The target is holo-[acyl-carrier-protein] synthase from an unclassified member of the Bacillota.

Target sequence: MTPGIGIDLVSITRIERIYRRYPRRFLNKLFSDPEKENFKQRNGSPASLAARFAAKEAVLKALGCGIGPAALHEVEIIAPRGHQPRVRLHGAALEIARRQKITTVALSMTHEPPFACAAAVVSAALPGIVEQPSGKNNF

Starting nanobody, numbered sequentially along the chain: QVQLAESGGGLVQPGGSLRLSCSASGGFYDIDSVGWYRQAPGKQRELVASITLIPIERTNYADSVKGRFTISRDNVEKRVYLEMNNLKPEDTAVYYCNAKIGNTAYWGQGTQVTVSS

Folding the sequences together gives this model.
Amino acid sequence: MTPGIGIDLVSITRIERIYRRYPRRFLNKLFSDPEKENFKQRNGSPASLAARFAAKEAVLKALGCGIGPAALHEVEIIAPRGHQPRVRLHGAALEIARRQKITTVALSMTHEPPFACAAAVVSAALPGIVEQPSGKNNF
Amino acid sequence: QVQLAESGGGLVQPGGSLRLSCSASGGFYDIDSVGWYRQAPGKQRELVASITLIPIERTNYADSVKGRFTISRDNVEKRVYLEMNNLKPEDTAVYYCNAKIGNTAYWGQGTQVTVSS
């Protein structure tokens, strides 16, 4: 198995300028509907926006797509508070990943003004590993 | 913090069918996978079926239930289902819904399925 890897570095200020000038169009191109709702509810920062842009680009690079075959909103970043970011794939990005038999997408994002950066690894992971029950629901 | 609730268990004759349902507080949007496990008296809890939701939807089944059971997800109703067909007495157990986020697992209270003449 040969995992795919992608990295992307973006200017926070450049992303901020594009977002401020075309907020609706930019968010529609960048985000799925749940991502747009989450960004608005969290009062999201330009750094967070740039990091997610970099993350989506990194994932597409890891899939070998480059610009064109798949849209950024087809790479959905799921980052609930207290958990590592995960990636859900839709549309053309999903179909490309399925043809490559990808089962895992690992993602890391960071920012240090004025830049945001992300790295992604995709792989056809080992055949399904059955996780044992380990705990009880705690309320 | 995720609360799971199972429903749909009951008593059924051999060859019969049941549909189990699992709901999660807040839905399944950020849940990595959902599994159905079962435990018969005096036996270890075993995986029956699972559906991975992130990054790509995939299903997996125990050999003992392949072709008879189907796991599925309904995004509108925010439920995960286990359709159980051609039930056998050895399917008798308490069935538990399990949801995973990263390394954390959440369990429901379980629902009894009894297959008896």

All structures and binding outcomes here come from computation, and none has been measured.

## Step 1: Y29W+L53D

The binder's Tyr29, in CDR1, rests against target Pro34, Glu76 and Ile78, with hydrogen bonds to Glu76 and, through its backbone, Arg88. Leu53, in CDR2, only grazes target Arg88.

Y29W+L53D probably impairs binding severely. The variant has no reliable placement on the target, so the starting design remains the parent. Tryptophan is bulkier and lacks tyrosine's hydroxyl, which may spoil the fit, but either replacement could be responsible.

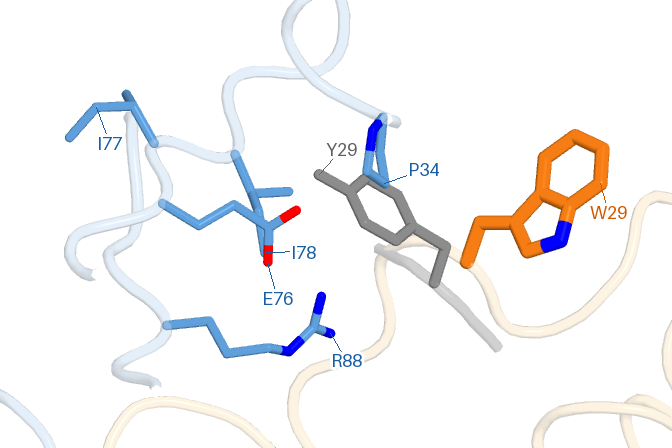
Y29W, laid onto the parent's pose near target Pro34, Glu76, Ile78 and Arg88, with the old side chain gray, the new one orange and target residues blue. Only one of the repeated predictions is pictured each time, with dashes for its possible hydrogen bonds; the text follows the consensus of the predictions, so the two can differ.

## Step 2: Y29S+D32F

This pair replaces the binder's Tyr29, which covers target Pro34 and Ile78, and its Asp32, which forms a salt bridge with target Arg86.

Following Y29S+D32F, predicted binding is sharply reduced. No dependable complex emerges. Serine cannot cover the surface that a ring does, and phenylalanine cannot form a salt bridge, so both plausibly contribute.

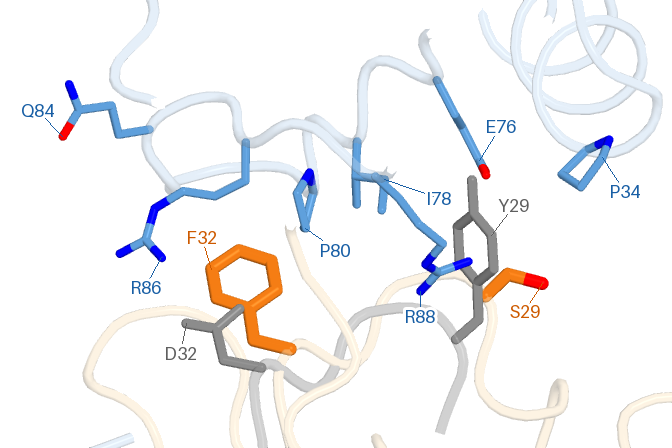
Y29S+D32F with target Pro34, Glu76, Ile78, Arg86 and Arg88.

## Step 3: I54R+E57P

In CDR2, Ile54 lies against target Ile78, Arg86 and Arg88, while the binder's Glu57 just brushes target Arg98.

The binding prediction for I54R+E57P is a large loss. The variant's position is too uncertain to read contacts from. An arginine beside two target arginines would likely be repelled, and proline may also distort the loop.

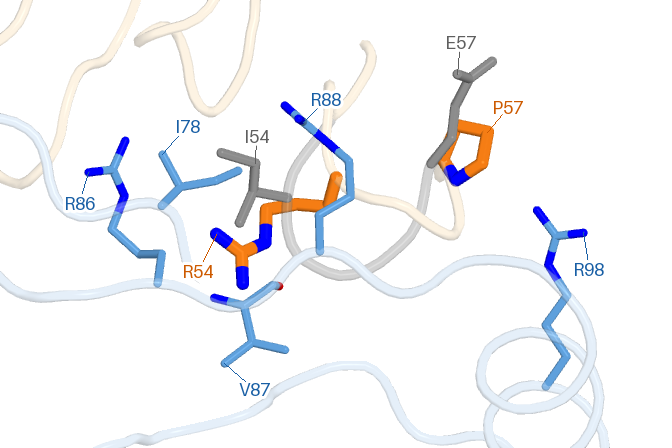
I54R+E57P, laid onto the parent's pose near target Ile78, Arg86, Arg88 and Arg98.

## Step 4: D30Q+P55Q

The binder's Asp30 touches target Pro80 and hydrogen-bonds through its backbone to Arg86. Binder Pro55 sits on the target strand from Thr103 to Val105 and shares a backbone hydrogen bond with Leu89.

D30Q+P55Q probably weakens binding greatly. The nanobody finds no convincing pose. Glutamine may be too long at position 55, where the two backbones come close, though its effect cannot be separated from that of D30Q.

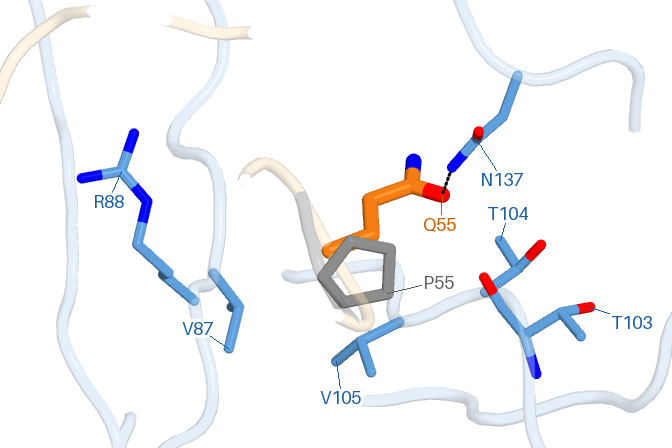
P55Q with target Val87, Arg88 and Thr103 to Val105.

## Step 5: I101E+Y106H

Both replacements fall in CDR3, where Ile101 leans on target His83 and the binder's Tyr106 makes no lasting contact.

With I101E+Y106H, binding is expected to be much reduced. There is no trustworthy pose, and the parent's sparse contacts here do not explain so large an effect.

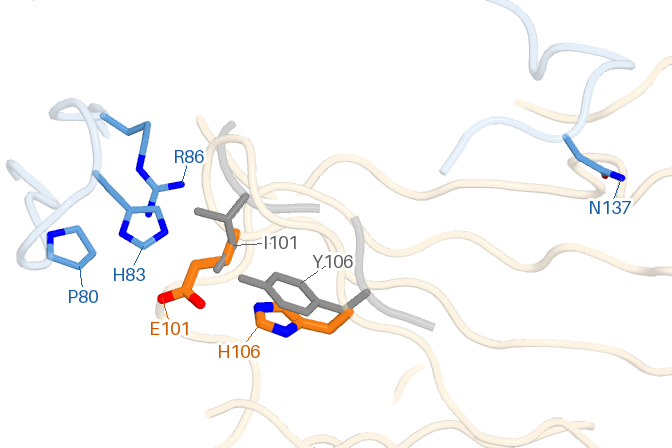
I101E+Y106H with target Pro80, His83, Arg86 and Asn137.

## Step 6: T52I+I101R

The binder's Ile101, the partner of target His83, now becomes arginine. CDR2's Thr52, which has no consistent target contact, becomes isoleucine.

The computed binding call for T52I+I101R is essentially no change, and the parent stays. In a shifted pose, binder Arg101 only skims target His83 and Arg86, while binder Ile56 gains contact with target Thr103. Close packing by position 101 therefore seems dispensable, at least in this combination.

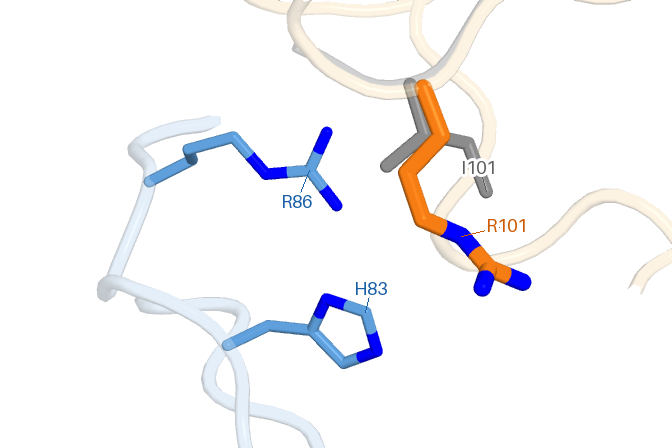
I101R with target His83 and Arg86.

## Step 7: Y29S+D30G

Two CDR1 neighbors shrink: Tyr29, which contacts target Pro34, Glu76 and Ile78, and Asp30, which contacts target Pro80 and Arg86.

Y29S+D30G probably does heavy damage to binding. No clear binding mode remains. The missing aromatic ring is a suspect shared with step 2, and glycine may loosen the loop as well.

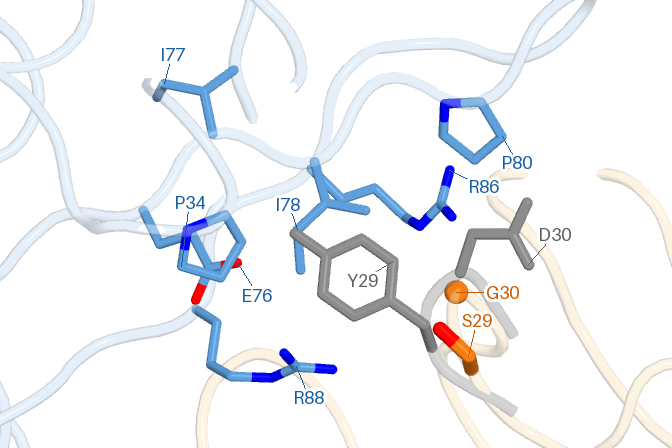
Y29S+D30G with target Pro34, Glu76, Ile78, Pro80 and Arg86.

## Step 8: P55S+G102L

The binder's Pro55 pairs with the backbone of target Leu89 and rests on Thr103 to Val105. In CDR3, Gly102 has no stable partner on the target.

Following P55S+G102L, predicted binding is enhanced, and this variant becomes the parent. The pose shifts, and binder Ser55 pairs with the backbones of both target Val87 and Leu89 while also hydrogen-bonding to the backbone of Val105. Binder Leu102 settles against target His83 and Arg86.

Elsewhere, the backbone of binder Ile31 gains a bond to target Arg88, binder Tyr29 loses its bond to Glu76, and binder Ile54 trades target Ile78 and Arg88 for Val87. Serine offers a backbone NH and a hydroxyl that proline lacks, which likely suits these target strands, although the leucine's packing may share the credit.

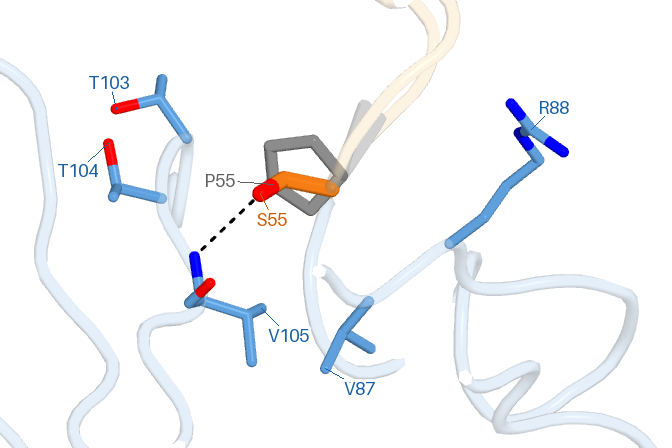
P55S with target Val87, Arg88 and Thr103 to Val105.

## Step 9: Y29T+L53F

In the new parent, Tyr29 still covers target Pro34, Glu76 and Ile78. Both it and binder Leu53 make backbone hydrogen bonds to target Arg88.

The prediction for Y29T+L53F is a steep loss of binding. The variant cannot be placed with confidence. Threonine is probably too small to stand in for the ring, and phenylalanine could add crowding near target Arg88.

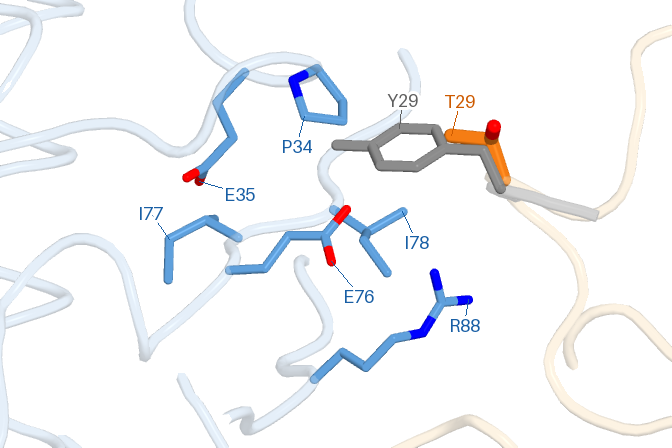
Y29T with target Pro34, Glu76, Ile78 and Arg88.

## Step 10: S55G+R58Y

The binder's Ser55 hydrogen-bonds to target Val87, Leu89 and Val105. Further along CDR2, Arg58 lies on target Thr103 and bonds to its backbone.

S55G+R58Y probably impairs binding badly. The modelled complex is unreliable. Glycine removes the hydroxyl and adds flexibility, while tyrosine may fail to reproduce arginine's hydrogen bond, so either could unsettle CDR2.

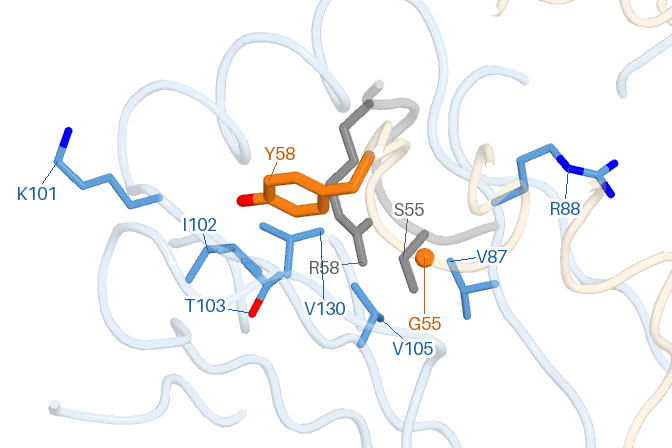
S55G+R58Y with target Val87, Arg88, Ile102, Thr103 and Val105.

## Step 11: I31L+S55Q

CDR1's Ile31 engages target Arg88 through a backbone hydrogen bond. It changes together with binder Ser55, which sits against target Thr104 and Val105.

After I31L+S55Q, expected binding is far weaker. No well-defined pose results. Both variants with glutamine at position 55 fare poorly, which points toward that side chain's length without ruling out the leucine.

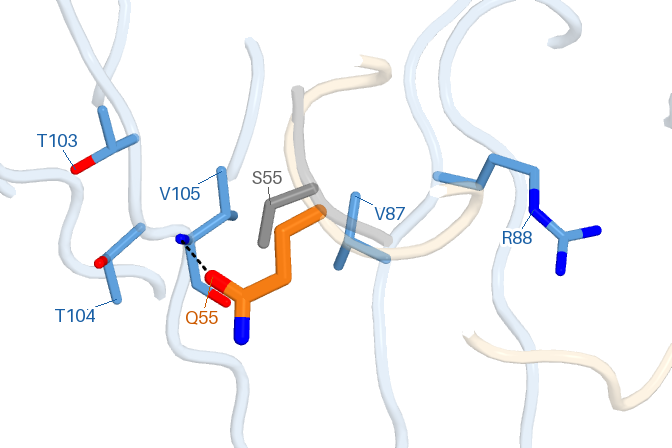
S55Q with target Val87, Arg88 and Thr103 to Val105.

## Step 12: I31A+I56V

Two binder isoleucines get smaller. Ile31 makes its backbone bond to target Arg88, and Ile56 occupies a largely hydrophobic patch formed by target Leu89, Leu94, Ala97, Ile102 and Thr103.

The computed binding call for I31A+I56V is a gain, and both replacements carry forward. Binder Ala31 keeps the backbone bond, and Val56 retains target Leu94, Ile102 and Thr103. As the pose adjusts, binder Tyr29 regains its bond to target Glu76, binder Asn103 bonds to target Arg86, and binder Leu102 exchanges Arg86 for Pro80. The framework's Arg73 also no longer sits close to the like-charged target Arg88.

Neither new side chain adds contacts, so the benefit may come from letting the whole nanobody sit more comfortably.

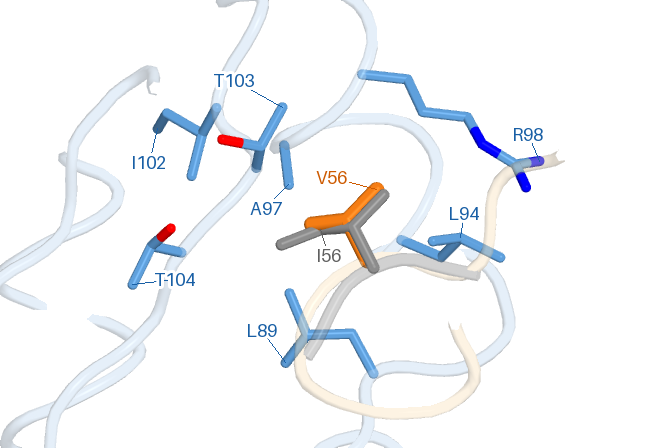
I56V with target Leu89, Leu94, Ala97, Ile102 and Thr103.

## Step 13: D32T+S55M

The binder's Asp32 lies against target Arg86 in a salt bridge, and its Ser55 bonds to the backbones of target Val87, Leu89 and Val105.

D32T+S55M probably weakens binding substantially. The prediction gives no credible arrangement of the two chains. Threonine gives up the negative charge and methionine needs much more room than serine, either of which could account for the drop.

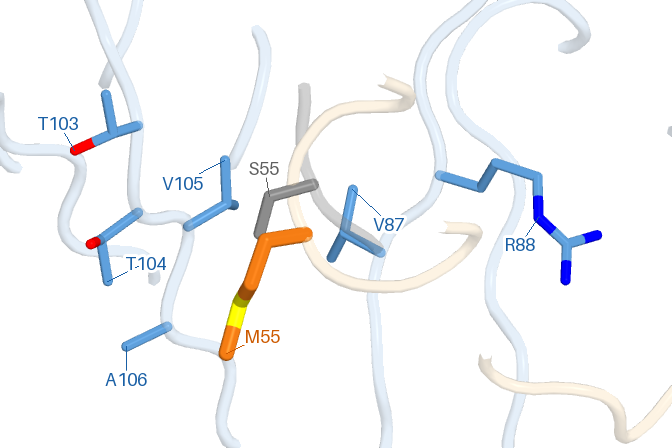
S55M with target Val87, Arg88 and Thr103 to Ala106.

## Step 14: D30P+N103D

By now, the binder's Asp30 makes only glancing contact with target Ile78 and Pro80. CDR3's Asn103 hydrogen-bonds to target Arg86.

Following D30P+N103D, modelled binding is enhanced, giving a new parent. Binder Pro30 packs against target Ile78, while binder Asp103 forms a salt bridge with target Arg86 and a hydrogen bond to His83. The pose moves again: target Arg88 loses its bonds to the backbones of binder Tyr29 and Leu53, but gains packing from Tyr29 and a salt bridge with framework Glu77.

Better charge pairing with the target's arginines is a likely contributor, and proline may help by stiffening CDR1.

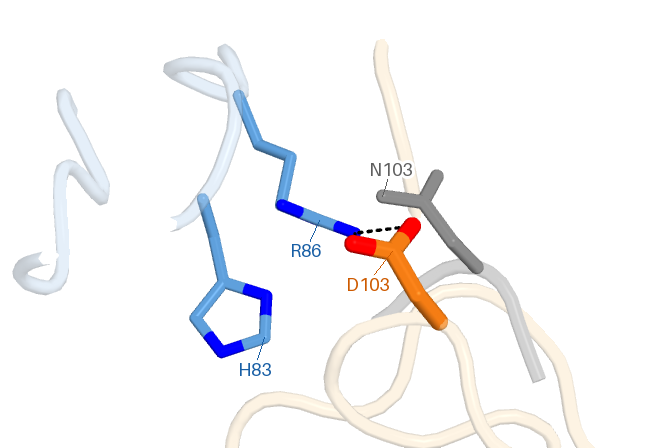
N103D with target His83 and Arg86.

## Step 15: S55F+V56Y

Aromatic rings replace the binder's Ser55, which bonds to target Val87, Leu89 and Val105, and its Val56, which touches target Leu94, Ile102 and Thr103.

The binding prediction for S55F+V56Y is a large loss, so the parent stands. Binder Phe55 keeps the backbone pairing and spreads over more of the target, while Tyr56 reaches target Ala97 and Arg98 and bonds to the backbone of Ile102. However, the serine's bond to target Val105 disappears, as do those from binder Glu57 to target Arg98 and binder Arg58 to target Thr103. The extra packing apparently cannot make up for the disturbed hydrogen bonds.

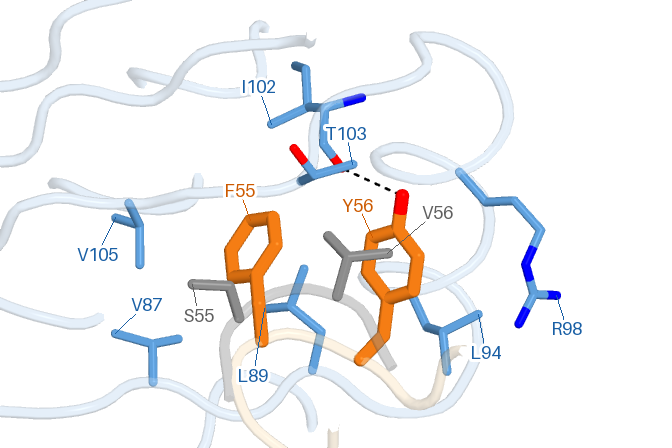
S55F+V56Y with target Val87, Leu89, Leu94, Arg98, Ile102 and Val105.

## What this target wants

The best design comes from step 14 and carries D30P+I31A+P55S+I56V+G102L+N103D. Its interface is modelled with confidence, and it is predicted to bind far better than the starting nanobody.

Final sequence: QVQLAESGGGLVQPGGSLRLSCSASGGFYPADSVGWYRQAPGKQRELVASITLISVERTNYADSVKGRFTISRDNVEKRVYLEMNNLKPEDTAVYYCNAKILDTAYWGQGTQVTVSS

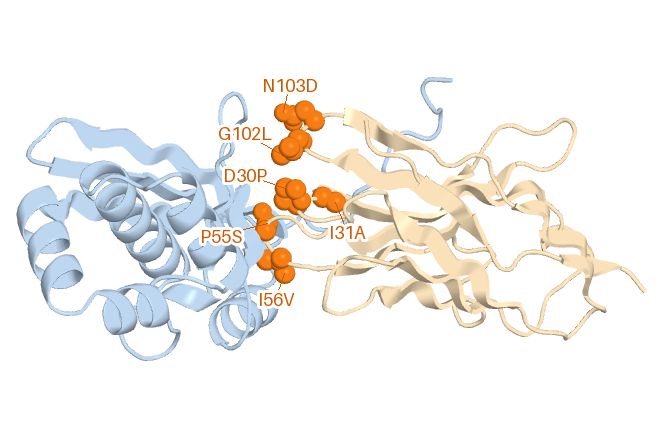
The final complex, with the target pale blue, the binder pale orange and side chains that differ from the start as orange spheres.

The predictions favor a CDR2 that fits closely against the target's strands. That means serine at binder position 55, bonding to target Val87, Leu89 and Val105, a modest hydrophobic residue such as valine at 56, and a retained Arg58 beside target Thr103.

In CDR1, they favor Tyr29 over target Pro34, Glu76 and Ile78, followed by compact proline and alanine. Acidic side chains suit the target's arginines, with binder Asp32 and Asp103 meeting Arg86 and binder Glu77 meeting Arg88. The binder's Leu102 adds nonpolar contact with target Pro80.

The predictions disfavor variants that replace binder Tyr29, remove the charge at 32, put arginine at 54 or glutamate at 101, or give position 55 glycine or a large side chain. Because every replacement comes in a pair, these preferences are inferences, best supported at positions 29 and 55, where the pattern recurs with different partners.